# Shaping an antibody Fv against a DUF1330 protein

The target is a DUF1330 domain-containing protein from a Dehalococcoidia bacterium.

Target sequence: MAAYVLAQGRVEDREKLNQYLAGAGATLAPHNAKVLAFTEDPEVVEGEVPNNRFVLIEFPDVEMARAWYNSDGYAAVRGLRIESTPGTLVILEGMG

Starting heavy (HC) and light (LC) chains, each numbered sequentially: VH: QVQLVQSGAEVKKPGSSVKVSCKASGGSLRLNPSSWVRQAPGQGLEWMGSIWPLFAAINYAQKFQGRVTITADESTSTAYMELSSLRSEDTAVYYCAREEHPALEHWGQGTLVTVSS VL: DIQMTQSPSSVSASVGDRVTITCRASQGIEHSLNWYQQKPGKAPKLLIYAASYLNSGVPSRFSGSGSGTDFTLTISSLQPEDFATYYCQQGYDLTTFGQGTKVEIK

Co-folded model of the target and the binder:
Amino acid sequence: MAAYVLAQGRVEDREKLNQYLAGAGATLAPHNAKVLAFTEDPEVVEGEVPNNRFVLIEFPDVEMARAWYNSDGYAAVRGLRIESTPGTLVILEGMG
Amino acid sequence: QVQLVQSGAEVKKPGSSVKVSCKASGGSLRLNPSSWVRQAPGQGLEWMGSIWPLFAAINYAQKFQGRVTITADESTSTAYMELSSLRSEDTAVYYCAREEHPALEHWGQGTLVTVSS
Amino acid sequence: DIQMTQSPSSVSASVGDRVTITCRASQGIEHSLNWYQQKPGKAPKLLIYAASYLNSGVPSRFSGSGSGTDFTLTISSLQPEDFATYYCQQGYDLTTFGQGTKVEIK
Repeated sequence: MAAYVLAQGRVEDREKLNQYLAGAGATLAPHNAKVLAFTEDPEVVEGEVPNNRFVLIEFPDVEMARAWYNSDGYAAVRGLRIESTPGTLVILEGMG
Repeated sequence: QVQLVQSGAEVKKPGSSVKVSCKASGGSLRLNPSSWVRQAPGQGLEWMGSIWPLFAAINYAQKFQGRVTITADESTSTAYMELSSLRSEDTAVYYCAREEHPALEHWGQGTLVTVSS
Repeated sequence: DIQMTQSPSSVSASVGDRVTITCRASQGIEHSLNWYQQKPGKAPKLLIYAASYLNSGVPSRFSGSGSGTDFTLTISSLQPEDFATYYCQQGYDLTTFGQGTKVEIK
């Protein structure tokens, strides 16, 4: 069933993040990705959250999400995200 | 539920320009791409270009490069397509379509543009 | 500049028939292939996305298969409301539609 990518991090280099954004969108369409949510100012309801940038992306299935992450297109730009916005990127399998 | 409402039909002379609007209700104009697709009478679907505001990404089909301009106004939830230097073969129904998830799931009602001398 | 070629251009069929439409890409597009149905005077309707996923509300008699360059849309038992034109569309590199396949009453 559907899979979800939750990316989160703390923006440390805005210029490098902008370089990532200029290239990242083109990598999503081949994998039928849909951006569900984006914020750089999350509402913290409980706990301590060190990250200020959150992106939630839906894919048709886990295989498509993995294919996106490991694609040549994403590989060309993902270093910019990692360097500019250190944090985590996880794949969550939906329950249907 | 996403609904797309386009501006009304237009009659244009060769050499002029047309600007078609597409107002969205529901969904986010920013988060996912908006595409423009046209269909000449009795013909198939032809993609013209797309805009994805989240990534500041605008792409045009090679055939329309230099003649088409696609923009979005997030404050009014409206996308626009402008086609210049119109010719009689540009007579078509122009659709806006939006990817909510999956592909091109939501379509406007279409805008007939007639180019005649 | 990925070209999409549909086959056949038209098919005459009766209610209850199994209808198969193919779509070929000029280069590999993995699973980035969508199918649409269009009736006269109406906007297209998404049927299948990512080669084989059924869009919400689409009857289970529609199915899609394939990857790479060769893709198939199948209607297992044609219904009166299925007489329409069908388009494939790749989303791998920009967007391109096939030329369409008209399904007509025999």

All structures and binding effects are computed predictions, not measurements.

## HC Asn32→His / LC Ser32→Ala

Problem: What happens when CDR-H1 gains an imidazole and CDR-L1 loses a hydroxyl?

Solution: Predicted binding is weaker. HC residue 32 still hydrogen-bonds to the target's Val35 backbone, and LC residue 32 still meets target Pro30. Farther away, LC Tyr49 and Ala50 lose their packing against target Pro60, as does LC Tyr53 against target Asp61. The starting design remains the parent.

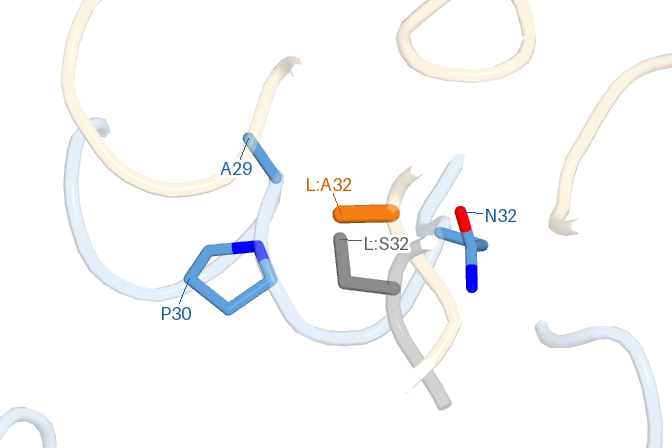
LC Ser32→Ala near target Ala29, Pro30 and Asn32, with the old side chain gray, the new one orange and the target blue. These views use one predicted model apiece and draw its polar contacts as dashes; the text follows the consensus of the predictions, so the two can differ.

## HC Asn32→His / LC Asn55→Gln / LC Gly91→Ser

Problem: How does that histidine fare alongside larger residues in CDR-L2 and CDR-L3?

Solution: This mutant is expected to reduce affinity. The bond to target Val35 survives, while LC positions 55 and 91 remain marginal to the interface. Other LC residues lose packing against target Pro30 and Pro60, which may explain the decline.

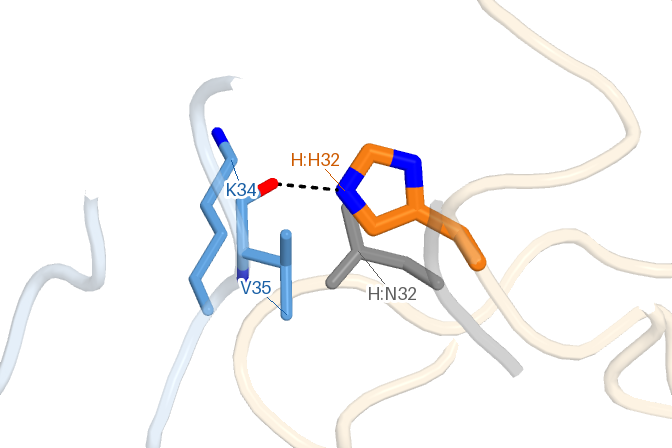
HC Asn32→His beside target Lys34 and Val35.

## LC Ser32→Thr / LC Tyr49→Phe

Problem: Does adding a methyl in CDR-L1 and removing a framework hydroxyl matter?

Solution: Together they are predicted to weaken binding. Threonine only grazes target Pro30, where serine packs, and phenylalanine loses tyrosine's contact with target Pro60. LC His31 also leaves target Met64. Even conservative replacements can apparently unsettle their neighbours.

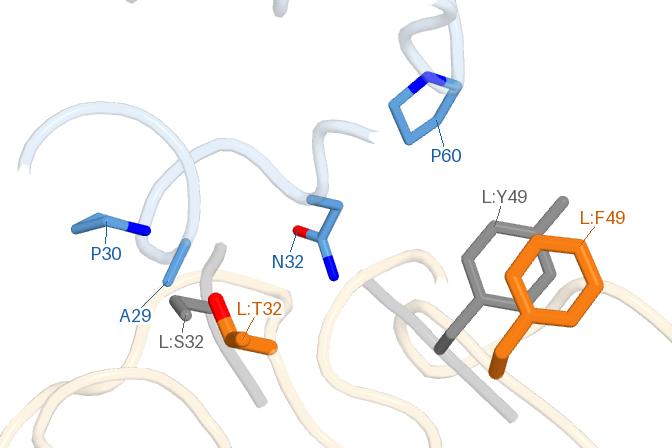
LC Ser32→Thr / LC Tyr49→Phe with target Ala29, Pro30, Asn32 and Pro60.

## HC Glu100→Asp / LC Tyr49→Val

Problem: What about shorter side chains in CDR-H3 and the LC framework?

Solution: They are expected to hurt. Aspartate still touches target Lys34 but lacks glutamate's salt bridge, plausibly for want of reach. Valine meets target Asn32 instead of Pro60, and HC Asn32 loses its bond to target Val35.

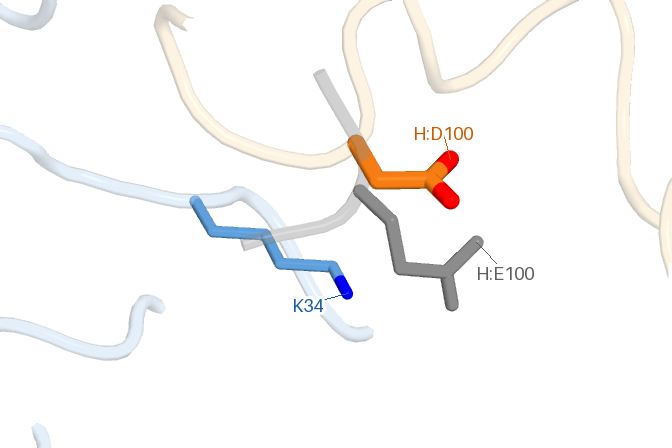
HC Glu100→Asp beside target Lys34.

## HC Leu31→Thr / HC Leu54→Trp / LC Ser32→Thr

Problem: What follows from threonines in CDR-H1 and CDR-L1, plus tryptophan in CDR-H2?

Solution: Predicted binding is far weaker. In the parent, both leucines rest on target Val35, and HC Leu54 also reaches target Phe38. Added polarity and bulk may suit this hydrophobic patch poorly, but the mutant's placement is too uncertain to tell.

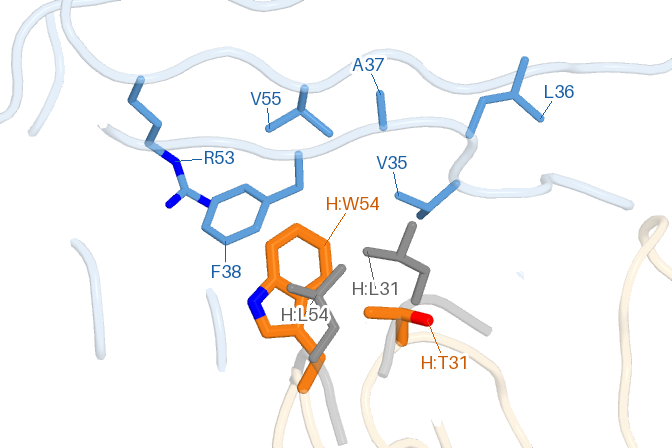
HC Leu31→Thr / HC Leu54→Trp near target Val35, Leu36, Ala37 and Phe38.

## HC Phe55→Trp / HC Glu100→Thr / LC Ser32→Glu

Problem: Suppose a CDR-H2 ring grows, CDR-H3 loses an acid and CDR-L1 gains one?

Solution: Affinity is expected to fall sharply. The parent's HC Phe55 fits against the target helix at Leu21, Ala24, Gly25 and Leu28. Tryptophan might crowd it, and threonine cannot form a salt bridge with target Lys34, though no reliable structure confirms either explanation.

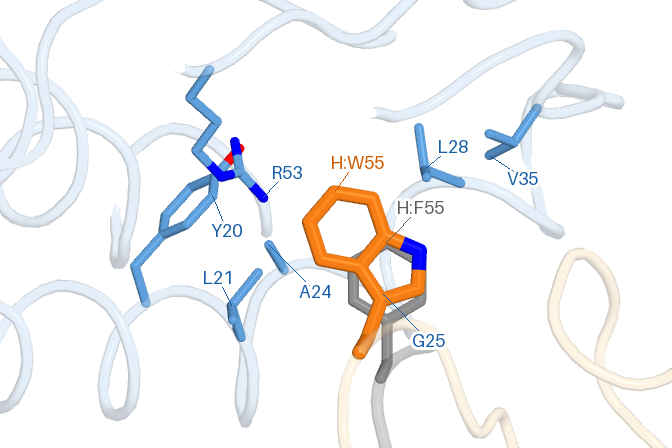
HC Phe55→Trp near target Leu21, Ala24, Gly25 and Leu28.

## HC Arg30→Lys / HC Pro53→Leu

Problem: What comes of exchanging basic residues in CDR-H1 and removing a CDR-H2 proline?

Solution: The pair is predicted to strengthen binding, and this mutant becomes the parent. Lysine packs against target Phe38, which arginine only brushes. HC position 53 has no lasting target contact before or after, so any contribution is probably through loop shape. Neither replacement can be credited alone.

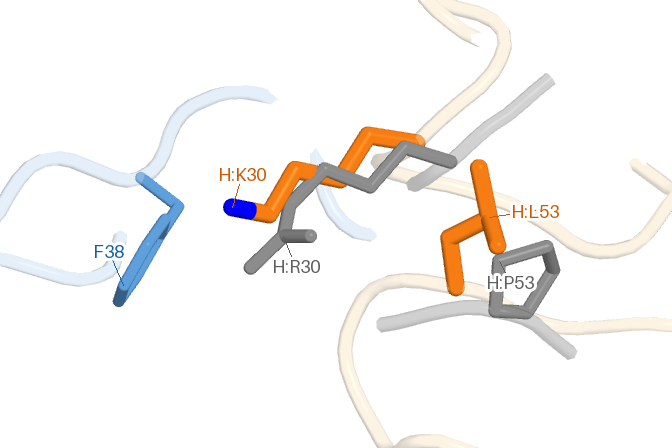
HC Arg30→Lys / HC Pro53→Leu with target Phe38.

## HC Asn32→His / LC Gly91→Ser

Problem: How does the new parent take these CDR-H1 and CDR-L3 replacements?

Solution: They are expected to hurt greatly. Histidine keeps the bond to target Val35, and serine, like glycine, merely skims the target. The cost may lie elsewhere: HC Leu31 comes off target Val35, and LC His31 off target Met64.

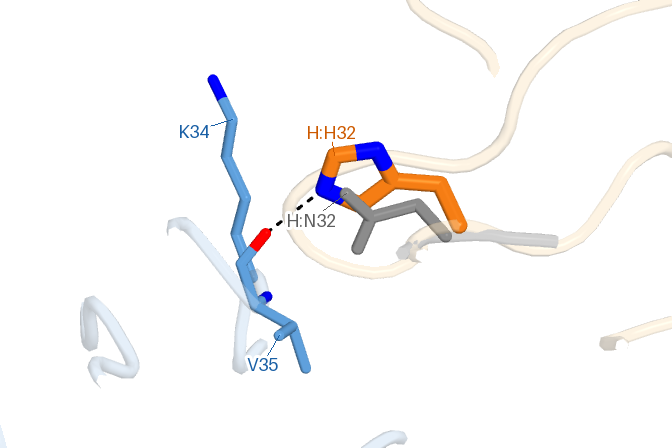
HC Asn32→His with target Lys34 and Val35.

## HC Leu29→Phe / HC Pro102→Gly / LC Ser32→Ala

Problem: What if CDR-H1 gains a ring, CDR-H3 gains flexibility and CDR-L1 loses a hydroxyl?

Solution: This is expected to enhance affinity, and all three replacements carry forward. Glycine gives up proline's packing on target Ala29 and Asn32, but the neighbouring HC His101 backbone gains a hydrogen bond to target Asn32, perhaps because the loop is freer. HC position 29 stays off the interface. Alanine keeps contact with target Pro30 without the bond serine makes to the target's Ala29 backbone in the parent, and LC His31 leaves target Met64.

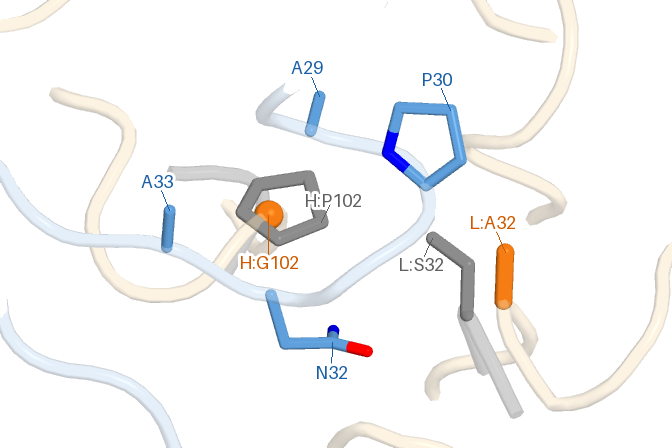
HC Pro102→Gly / LC Ser32→Ala near target Ala29, Pro30, Asn32 and Ala33.

## HC Ser28→Arg / HC Leu31→Phe

Problem: How do added charge and bulk affect CDR-H1?

Solution: Predicted binding weakens. Unlike serine, arginine reaches the target, bonding to its Val35 backbone, but sits near the like-charged target Lys34. Phenylalanine covers target Ala37 and Phe38 instead of Val35 and Ala37. HC Asn32 and His101 lose their bonds to the target's Val35 and Ala33 backbones, so the new contacts seem to cost more than they bring.

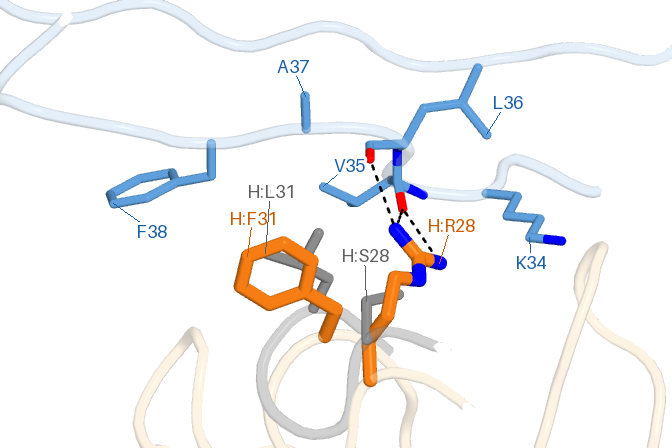
HC Ser28→Arg / HC Leu31→Phe along target Lys34 to Phe38.

## HC Asn32→His / LC Gly91→Ser, revisited

Problem: What does this pair do in the current parent?

Solution: Predicted binding is essentially unchanged, and the parent stays. Histidine keeps the bond to target Val35 and adds packing on target Lys34, while HC Leu31 loses target Ala37 but holds Val35. Serine remains peripheral. The same replacements can evidently fare very differently in different backgrounds.

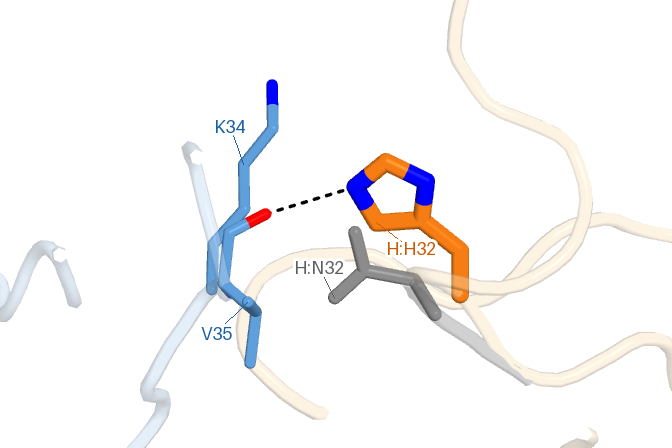
HC Asn32→His next to target Lys34 and Val35.

## HC Leu31→Ile / HC His101→Lys / LC Glu30→Asn

Problem: What results from altered branching in CDR-H1, lysine in CDR-H3 and one less acid in CDR-L1?

Solution: The mutant is predicted to weaken binding greatly. Lysine keeps contact with target Asn32 and Lys34 but loses histidine's hydrogen bonds to target Ala33 and Glu58. Isoleucine misses target Ala37, HC Asn32 releases target Val35, and LC residue 30 no longer brushes target His31. A nearby acid does not guarantee lysine a salt bridge.

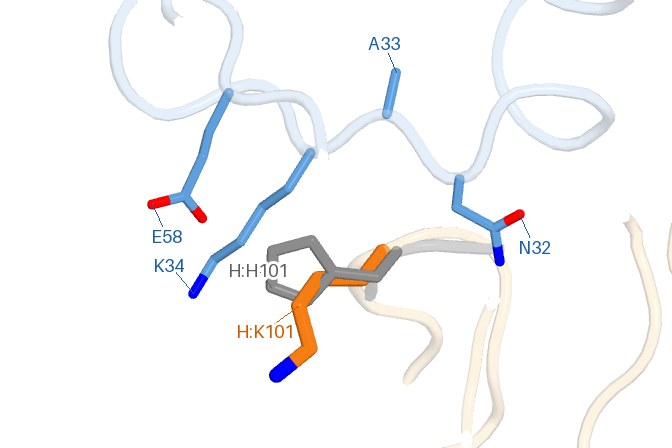
HC His101→Lys among target Asn32, Ala33, Lys34 and Glu58.

## HC Asn32→Gln / HC Leu54→Pro / HC Gly102→Pro

Problem: What about a longer CDR-H1 amide, with prolines in CDR-H2 and CDR-H3?

Solution: Predicted binding is much weaker, and no dependable structure emerges. Earlier parents accommodate HC Pro102, so suspicion falls more on the other replacements, which may disturb the parent's hydrogen bond and packing at target Val35 and Phe38.

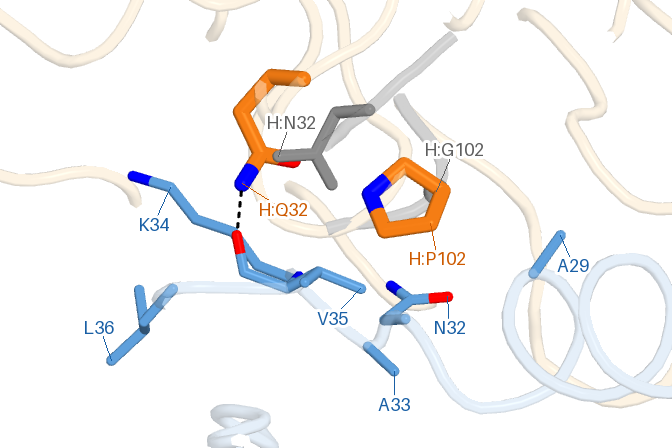
HC Asn32→Gln / HC Gly102→Pro near target Ala29 and Asn32 to Leu36.

## HC Leu54→Ala / HC Gly102→Ala / LC Tyr92→Ile

Problem: How do alanines in CDR-H2 and CDR-H3 combine with isoleucine in CDR-L3?

Solution: They are expected to reduce affinity severely. HC Ala102 gains packing on target Ala29 and Asn32, and LC Ile92 on target Pro30. However, HC Ala54 loses target Val35 and scarcely reaches Phe38, and HC His101 loses its backbone bond to target Ala33. These losses probably dominate.

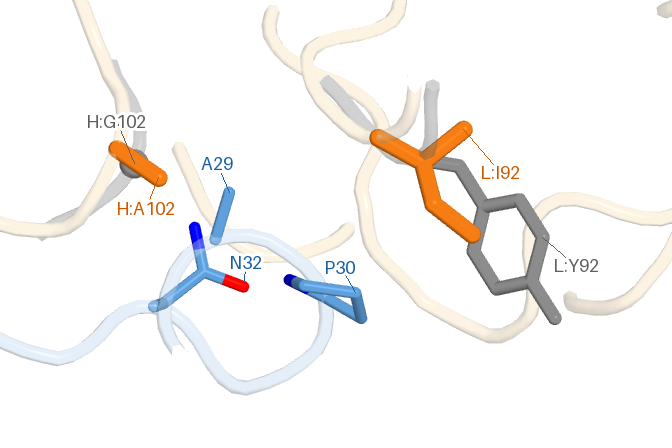
HC Gly102→Ala / LC Tyr92→Ile with target Ala29, Pro30 and Asn32.

## HC Phe55→Leu / HC Gly102→Asp / LC Tyr92→Ile

Problem: What if rings in CDR-H2 and CDR-L3 turn aliphatic while CDR-H3 gains an acid?

Solution: Binding is predicted to be far weaker. Leucine may cover the target helix less fully than phenylalanine, and aspartate may fit poorly beside target Ala29. Both ideas are tentative, since the mutant cannot be placed with confidence.

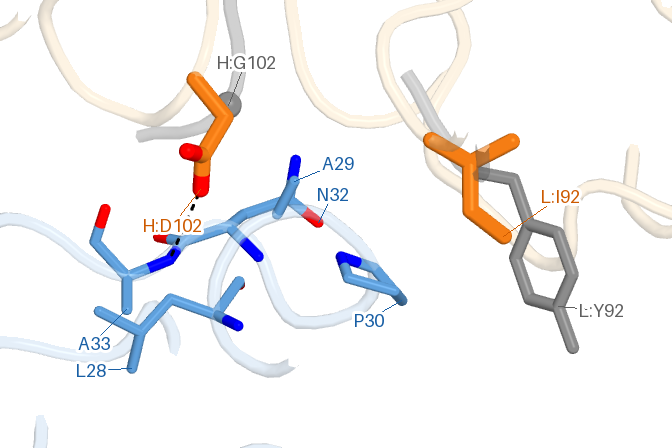
HC Gly102→Asp / LC Tyr92→Ile near target Leu28, Ala29, Pro30, Asn32 and Ala33.

## What the target wants

The best design carries HC Leu29→Phe / HC Arg30→Lys / HC Pro53→Leu / HC Pro102→Gly / LC Ser32→Ala. Its predicted binding is far stronger than the starting design's, and its interface is modelled with confidence.

Final sequence: VH: QVQLVQSGAEVKKPGSSVKVSCKASGGSFKLNPSSWVRQAPGQGLEWMGSIWLLFAAINYAQKFQGRVTITADESTSTAYMELSSLRSEDTAVYYCAREEHGALEHWGQGTLVTVSS VL: DIQMTQSPSSVSASVGDRVTITCRASQGIEHALNWYQQKPGKAPKLLIYAASYLNSGVPSRFSGSGSGTDFTLTISSLQPEDFATYYCQQGYDLTTFGQGTKVEIK

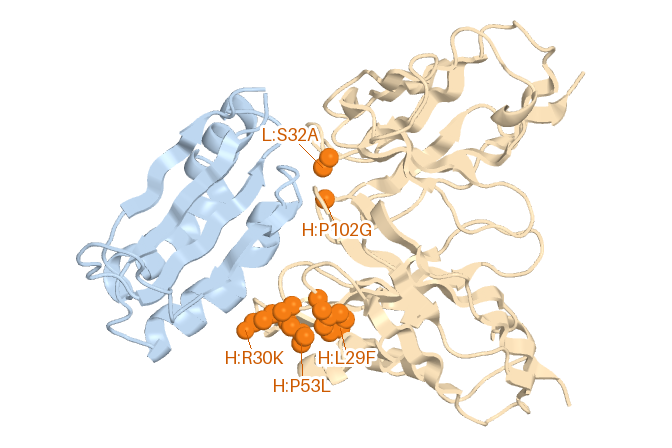
The final complex, with the target pale blue, the binder pale orange and the replaced side chains as orange spheres.

The predictions favor aromatic HC Trp52 and Phe55 against the target helix around Gly25 and Leu28, and leucines at HC 31 and 54 along the target strand from Val35 to Phe38. Among polar contacts, they favor a hydrogen-bonding side chain at HC 32 for the target's Val35 backbone, HC Glu100 for target Lys34, and HC His101 for target Asn32, Ala33 and Glu58, with glycine beside it. On the light chain, small Ala32 meets target Pro30, while LC Tyr53 engages target Pro60 and Asp61.

They disfavor mutants that resize HC 54 or 55, shorten HC Glu100, put lysine at HC 101, bring a positive charge near target Lys34 or replace LC Tyr49. Each warning comes from combined replacements, so it may depend on the surrounding sequence.